A binder for this bacterial SET domain protein-lysine methyltransferase faces a mixed chemical problem. The site combines short strands with exposed loops, and its hydrophobic patches lie among acidic and basic side chains. Covering the patches drives out water, but any polar group buried along the way needs a new partner. All structures and outcomes here come from prediction, and none from measurement.

The target sequence: MEGLEIKNTEQKGRGVFATRDFREGDLIETCHIIECPEQDTELIDRTFLYNYYFNWGPKRNKVAIALGYGSLYNHSYEPNGVYTKDFDKKLLIFKCLKPIKKGEEITVLYRDNPNDKTPVWFEVKK

The starting design, an 87-residue helical minibinder: QVLTREERRARQRRELLEAYARFLAALEAGDEAAKRAFFALLTLVPETDNLADPDNAELYELNDAIDTAGVERYFEFRRREREEAAQ

A model of the two together, with the target as the first chain:
């Protein structure tokens, strides 16, 4: 990935970090997604992938795993990145929301309910 | 009184439309107001009892349209701010 690397953090698990500067509006990453068929959604919920998938589709009746680094960005209430979903092209597109310097972690605000469970940020529902 | 599912969807549709309207107005009010309204827009997530319920599709379509337009409009606003600061 140009401009990106994965690092372990001491308290947040893995995160996506910038290896160059990004300016507002810059494309960070275009991620293809693996769309899980609707009938498999309940099965995915019982797997390790529960913590990484996105709710997907205009009807939110599917789930998707983002390729590249798309499923690995950590959540922040003060994010420096933003993502949008392209259901027709099956893409998850990350853009720079505010200036990011080399070495900084790139974070986003997750907006979908079931994928809002990052291990370091949210109370885990039992 | 407990809202029906239809009433809850109607309320959430109004909330989405009102948040977008406030965001558009904030783009005219200045940098700090625009930032706050944009973050408020980003945090507004439809609350539903069942994500897969087909009756929720219109609400999700509205939310997706607002998110796309909001991101586009906000980056346009920020671009113009940078260009003006560079003059």

At the outset, binder helices 2 and 3 form most of the interface. The binder's Phe38, Tyr74 and Phe75 gather around target Leu97, its Asp64 forms a salt bridge with target Arg60, and its Arg78 and Arg82 pair with target Glu24. Every mutation below is in the binder.

## Trial 1: Position 51

Leu51Phe ranks about level with the starting design. In the loop after helix 2, leucine rests against target Pro114, whereas phenylalanine lies against target Asn55. The larger ring appears to trade one contact for another, and the starting design remains the current lead.

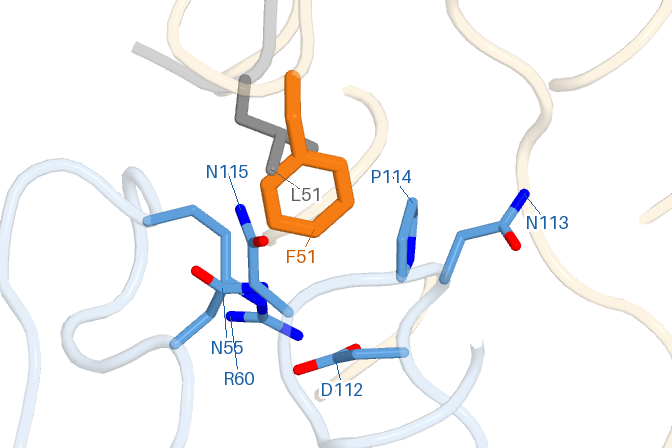
Leu51Phe near target Asn55 and Pro114, with the old side chain gray, the new one orange and target residues blue. Each close-up shows one of several predicted models, with close polar atoms joined by dashes; some don't hold up in repeat predictions, and the text doesn't count them.

## Trial 2: Position 46

Pro46Asn outperforms the current lead in silico and replaces it. Proline, in helix 2, has no lasting target contact and cannot donate a hydrogen bond. Asparagine makes one to the backbone of target Leu109.

The binder also shifts. Its Asp49 gains salt bridges with target Arg60 and Lys85, while its Leu42, Asp64 and Val71 leave target Arg111, Phe87 and Thr84, respectively. The benefit probably reflects both the new hydrogen bond and this reseating.

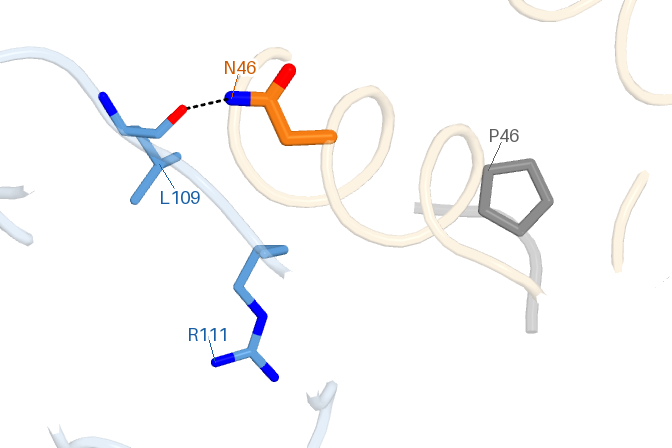
Pro46Asn beside target Leu109 and Arg111, with the old binder laid onto the new pose.

## Trial 3: Positions 49, 54 and 82

Asp49Glu, Pro54Val and Arg82Gln together score far below the current lead, which stays. No reliable binding arrangement emerges. Previously, Asp49 bridged target Arg60 and Lys85, loop residue Pro54 grazed target Lys59, and Arg82 paired with target Glu24. Lengthening the acid, freeing the loop or removing the positive charge could each be responsible.

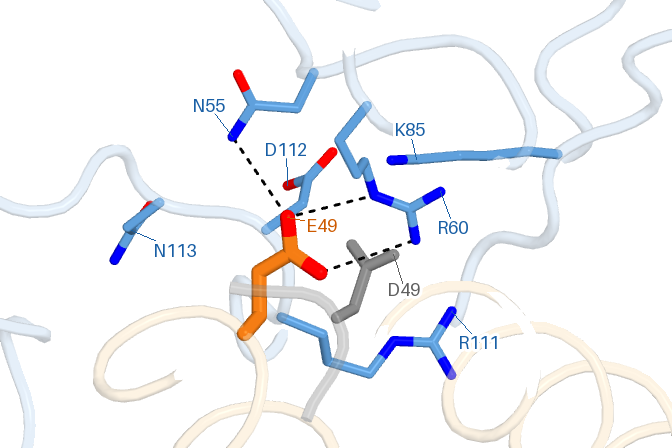
Asp49Glu with target Asn55, Arg60 and Lys85.

## Trial 4: Positions 50, 52 and 78

Asn50Tyr, Ala52Tyr and Arg78Glu rank lower and are dropped. Tyr50 leans on target Asn55 and Arg111, where asparagine only brushed Asn55 and Tyr110. Loop position 52 finds no steady partner either way. In helix 3, Glu78 replaces a salt bridge to target Glu24 with a close approach of two negative charges. That repulsion is a plausible cause, though it is not tested alone.

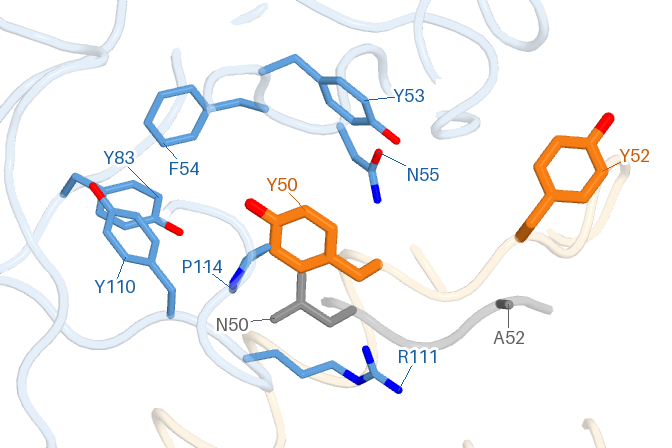
Asn50Tyr and Ala52Tyr near target Asn55, Tyr110 and Arg111.

## Trial 5: Positions 42, 52 and 75

For Leu42Val, Ala52Tyr and Phe75Pro, the predicted effect is strongly negative, and the set is discarded. The model cannot place this binder with confidence. In the current lead, Leu42 touches target Val82, Ala52 has no steady contact, and Phe75 covers target Gly25, Val82 and Lys95 through Leu97. Proline is a natural suspect, since it removes the ring and interrupts the backbone hydrogen bonding of helix 3.

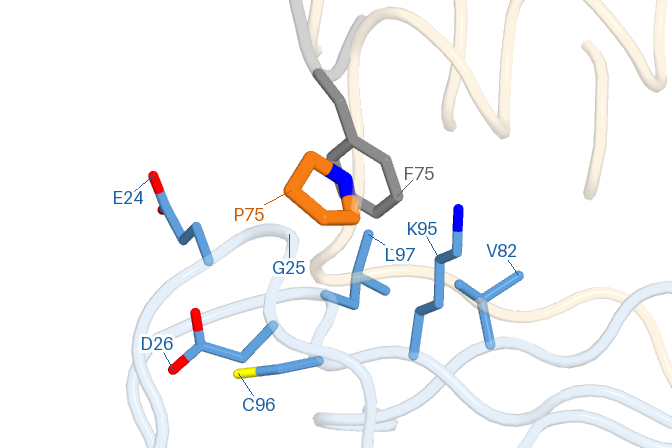
Phe75Pro near target Gly25, Val82 and Leu97, with the variant laid onto the earlier design's pose.

## Trial 6: Position 67

Asp67Lys is expected to enhance affinity and joins the current lead. The short aspartate in helix 3 has no steady partner, but lysine hydrogen-bonds to the backbone of target Tyr83, in a strand. Its reach and its ability to donate hydrogen bonds probably suit an exposed carbonyl. Meanwhile, binder Phe39 moves from target Tyr77 to Leu97.

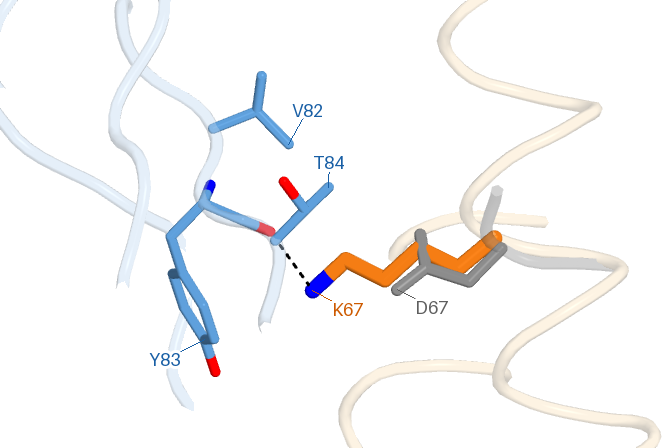
Asp67Lys beside target Val82, Tyr83 and Thr84.

## Trial 7: Position 39

Phe39His leaves the ranking essentially unchanged and is not kept. Phenylalanine, in helix 2, sits against target Pro79 and Leu97. Histidine instead touches target Leu109 and hydrogen-bonds to the backbone of target Tyr77. The polar gain seems to balance the hydrophobic loss, so an added hydrogen bond need not improve a design.

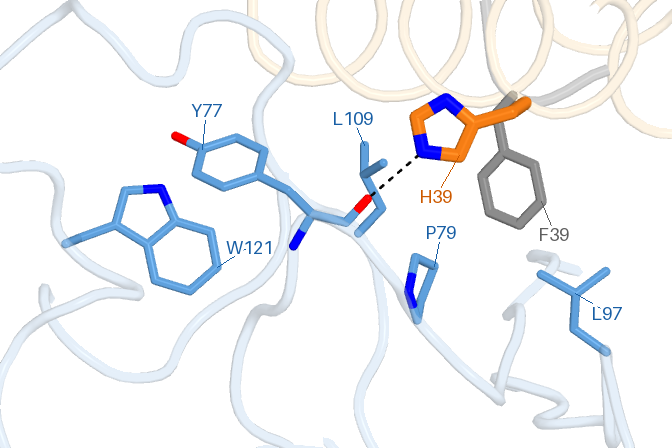
Phe39His among target Tyr77, Pro79, Leu97 and Leu109.

## Trial 8: Position 47

Glu47Lys underperforms badly in silico, so the current lead stands. Glutamate, in helix 2, lies against target Arg111, and the lysine variant yields no dependable model of the complex. The mutation reverses a charge, but without new contacts to inspect, the size of the drop is unexplained.

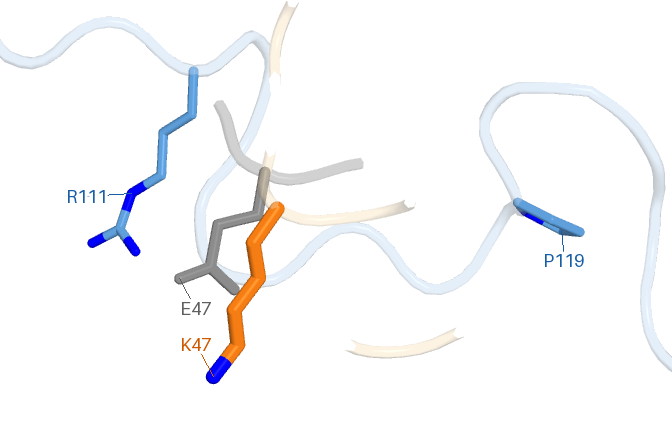
Glu47Lys with target Arg111 and Pro119.

## Trial 9: Positions 20, 75 and 78

Tyr20Phe, Phe75Ile and Arg78Gln score above the current lead, and all are carried forward. Position 20, in helix 1, makes no steady target contact before or after. Ile75 keeps target Gly25 and adds Glu24, giving up the ring's contacts with Lys95 through Leu97. Gln78 still touches target Glu24 but exchanges the salt bridge for a hydrogen bond to the backbone of target Leu97.

Nearby, binder Arg79 gains a hydrogen bond to the target's Glu24 backbone. Helix 3 may simply fit these loops better, although binder Arg82 nears the like-charged target Arg23 and binder Asp49 loses a backbone hydrogen bond to target Asn55. No single mutation can take the credit.

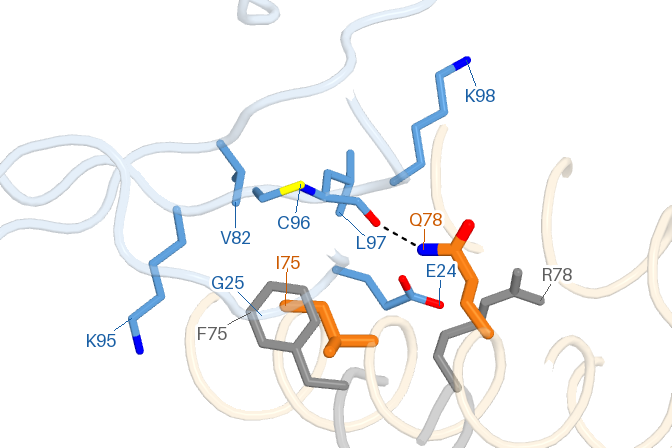
Phe75Ile and Arg78Gln near target Glu24, Gly25 and Leu97.

## Trial 10: Positions 32, 47 and 79

Glu32Asp, Glu47Met and Arg79Asp rank much lower and are set aside. Position 32 has no steady target contact in either form. As the binder shifts, Met47 meets target Trp121 in place of Arg111. Asp79 loses arginine's hydrogen bond to the target's Glu24 backbone and brings a negative charge close to that residue. As in trial 4, an acid beside Glu24 accompanies a loss.

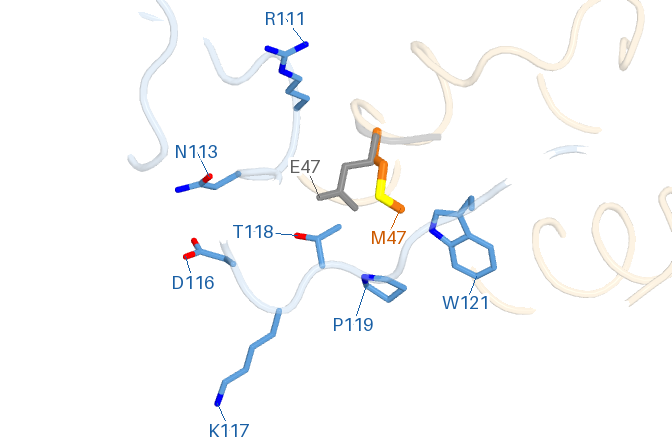
Glu47Met with target Arg111 and Trp121.

## Trial 11: Positions 36, 44 and 49

Arg36Ser, Leu44Phe and Asp49Ser are expected to reduce affinity, and none is retained. Positions 36 and 44 in helix 2 lack steady target contacts throughout. Ser49 hydrogen-bonds to target Arg60, but aspartate's salt bridges to target Arg60 and Lys85 are gone. A neutral hydroxyl is probably a poorer match for this basic pair. Binder Glu47 also moves near target Asp112, a like charge.

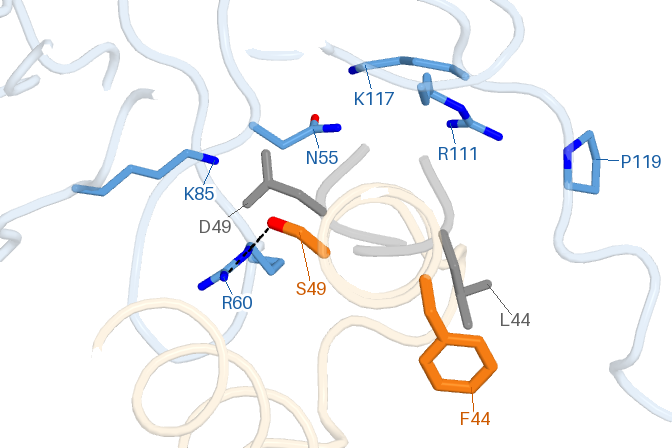
Asp49Ser and Leu44Phe, with target Arg60, Lys85 and Arg111.

## Trial 12: Positions 46, 50 and 79

Asn46Pro, Asn50Asp and Arg79Lys score well below the current lead, which is kept. The hydrogen bonds from these positions to target Leu109, Asn55 and Glu24, respectively, all disappear, although Lys79 still touches Glu24. The binder shifts, also losing its Asp49 salt bridges and the bond from its Lys67 to target Tyr83. This suggests that the polar contacts help hold one another in place.

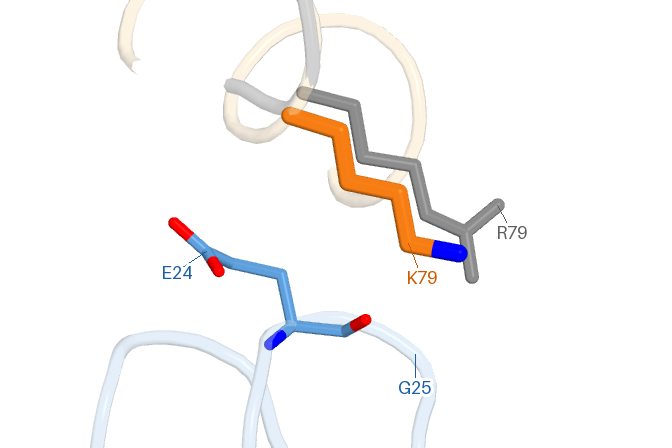
Arg79Lys beside target Glu24 and Gly25.

## Trial 13: Positions 46, 60 and 75

Asn46Pro, Tyr60Phe and Ile75Leu have a large negative predicted effect and are not adopted. The binder takes up a different orientation, again without the hydrogen bond to target Leu109. Phe60, in helix 3, keeps target Arg60 but loses Lys59, and Leu75 leaves target Glu24 and Gly25 for Lys95. The return to proline may outweigh the conservative substitutions, but their effects cannot be separated.

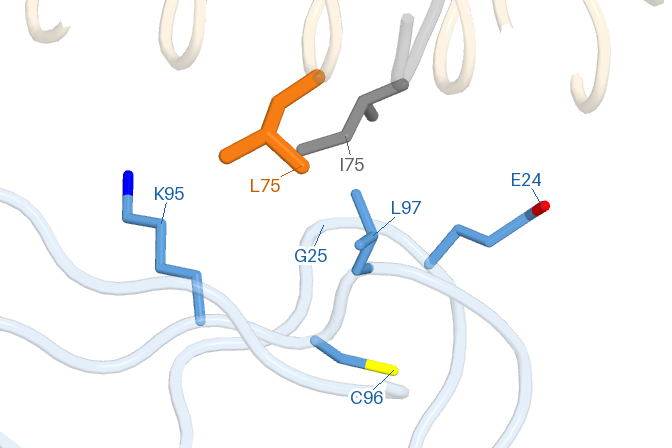
Ile75Leu near target Glu24, Gly25 and Lys95.

## Trial 14: Positions 46, 50 and 60

With Asn46Pro, Asn50Asp and Tyr60Phe, the design ranks far lower, leaving the current lead in place. No credible placement on the target is found. The mutations remove the amides that bonded to target Leu109 and Asn55, and the hydroxyl of the ring lying against target Lys59 and Arg60. Proline 46 is common to trials 12 to 14, consistent with the value of asparagine isolated in trial 2.

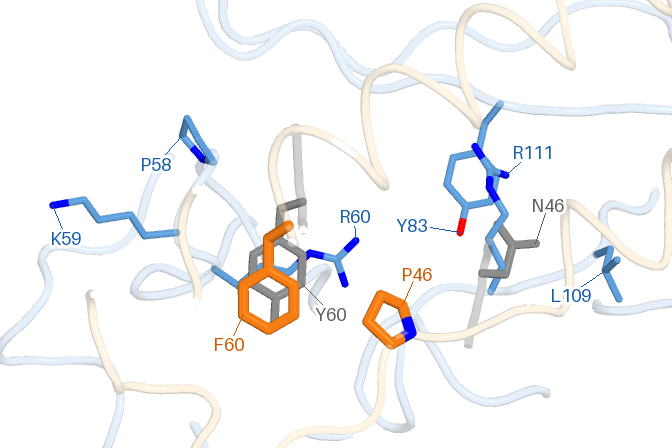
Tyr60Phe and Asn46Pro, with target Lys59, Arg60 and Leu109.

## Trial 15: Positions 46, 47 and 67

Asn46Gln, Glu47Gln and Lys67Met underperform by a wide margin in silico and are dropped. In a shifted complex, the longer Gln46 touches target Leu109 but hydrogen-bonds to target Tyr83 instead. Gln47 stays against target Arg111. Met67 cannot reproduce lysine's bond to the Tyr83 backbone and only skims that strand. Side-chain length and a suitable donor both seem to matter for these backbone contacts.

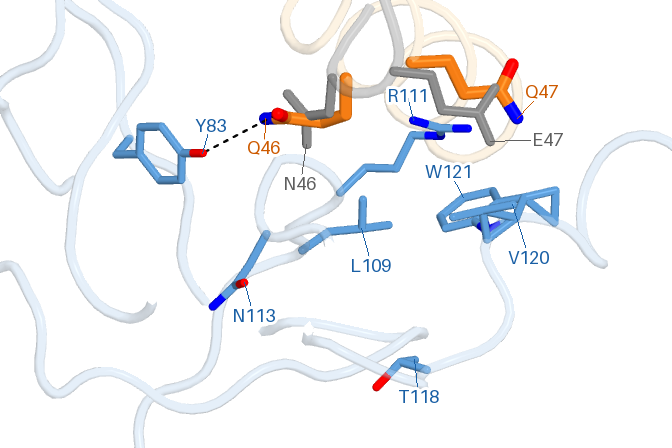
Asn46Gln and Glu47Gln near target Tyr83, Leu109 and Arg111.

## Trial 16: Positions 47, 56 and 71

Glu47Arg, Asn56Gly and Val71Ile rank higher and give the new current lead. Arg47 leaves target Arg111 and forms salt bridges with target Asp112 and Asp116. Loop position 56 remains without a steady contact, and Ile71 touches target Val82 as valine did. The binder shifts so that helix 1 engages the target, with Arg8 against target Trp121 and Phe122, and Arg9 against Phe122.

Lysine alone at position 47 fared very poorly, so positive charge is not a sufficient explanation. Arginine's broad guanidinium group may suit the aspartates better, or the accompanying mutations may permit the new fit.

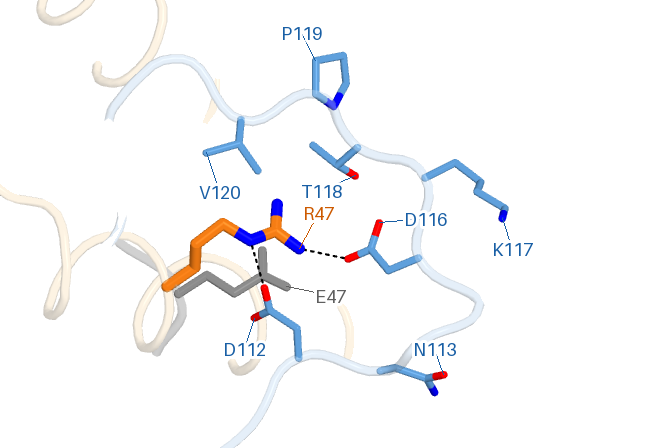
Glu47Arg with target Asp112 and Asp116.

## What the target asks of a binder

The design from trial 16 is the best overall, ranking far above the start with a confidently predicted interface. It carries Tyr20Phe, Pro46Asn, Glu47Arg, Asn56Gly, Asp67Lys, Val71Ile, Phe75Ile and Arg78Gln.

Its sequence: QVLTREERRARQRRELLEAFARFLAALEAGDEAAKRAFFALLTLVNRTDNLADPDGAELYELNDAIKTAGIERYIEFQRREREEAAQ

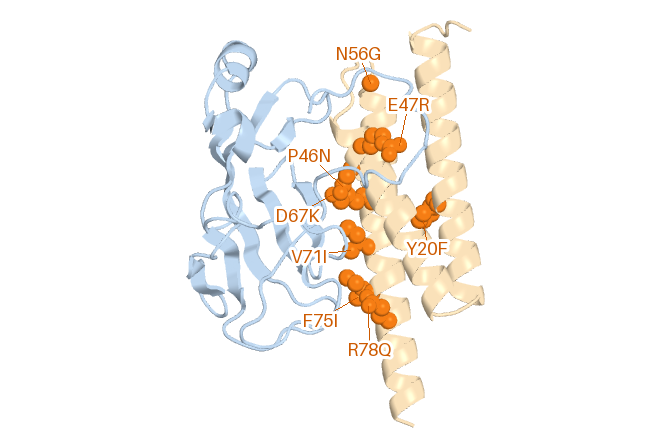
The final complex, with the target pale blue, the binder pale orange and the side chains that differ from the start as orange spheres.

The predictions favor side chains that can hydrogen-bond to the target's backbone. The clearest cases, each isolated by a single mutation, are binder Asn46 at target Leu109 and binder Lys67 at target Tyr83. Binder Gln78 and Arg79 do likewise at target Leu97 and Glu24, with less direct evidence.

They also favor matched charges: binder Asp49 and Asp64 at the basic patch around target Arg60, binder Arg47 at target Asp112 and Asp116, and binder Arg82 at target Glu24. Nonpolar cover comes from binder Phe38, Phe39 and Tyr74 on target Leu97, binder Leu42 on target Leu109, and binder Ile71 on target Val82. Helix 1 and binder residues 51 to 53 embrace the target's Trp121 to Glu123 segment, though that contribution is not tested separately.

The predictions argue against lysine at binder position 47 and proline at 46. More tentatively, since these came with other mutations, they disfavor proline at 75, replacing Asp49, and acids at 78 or 79 facing target Glu24.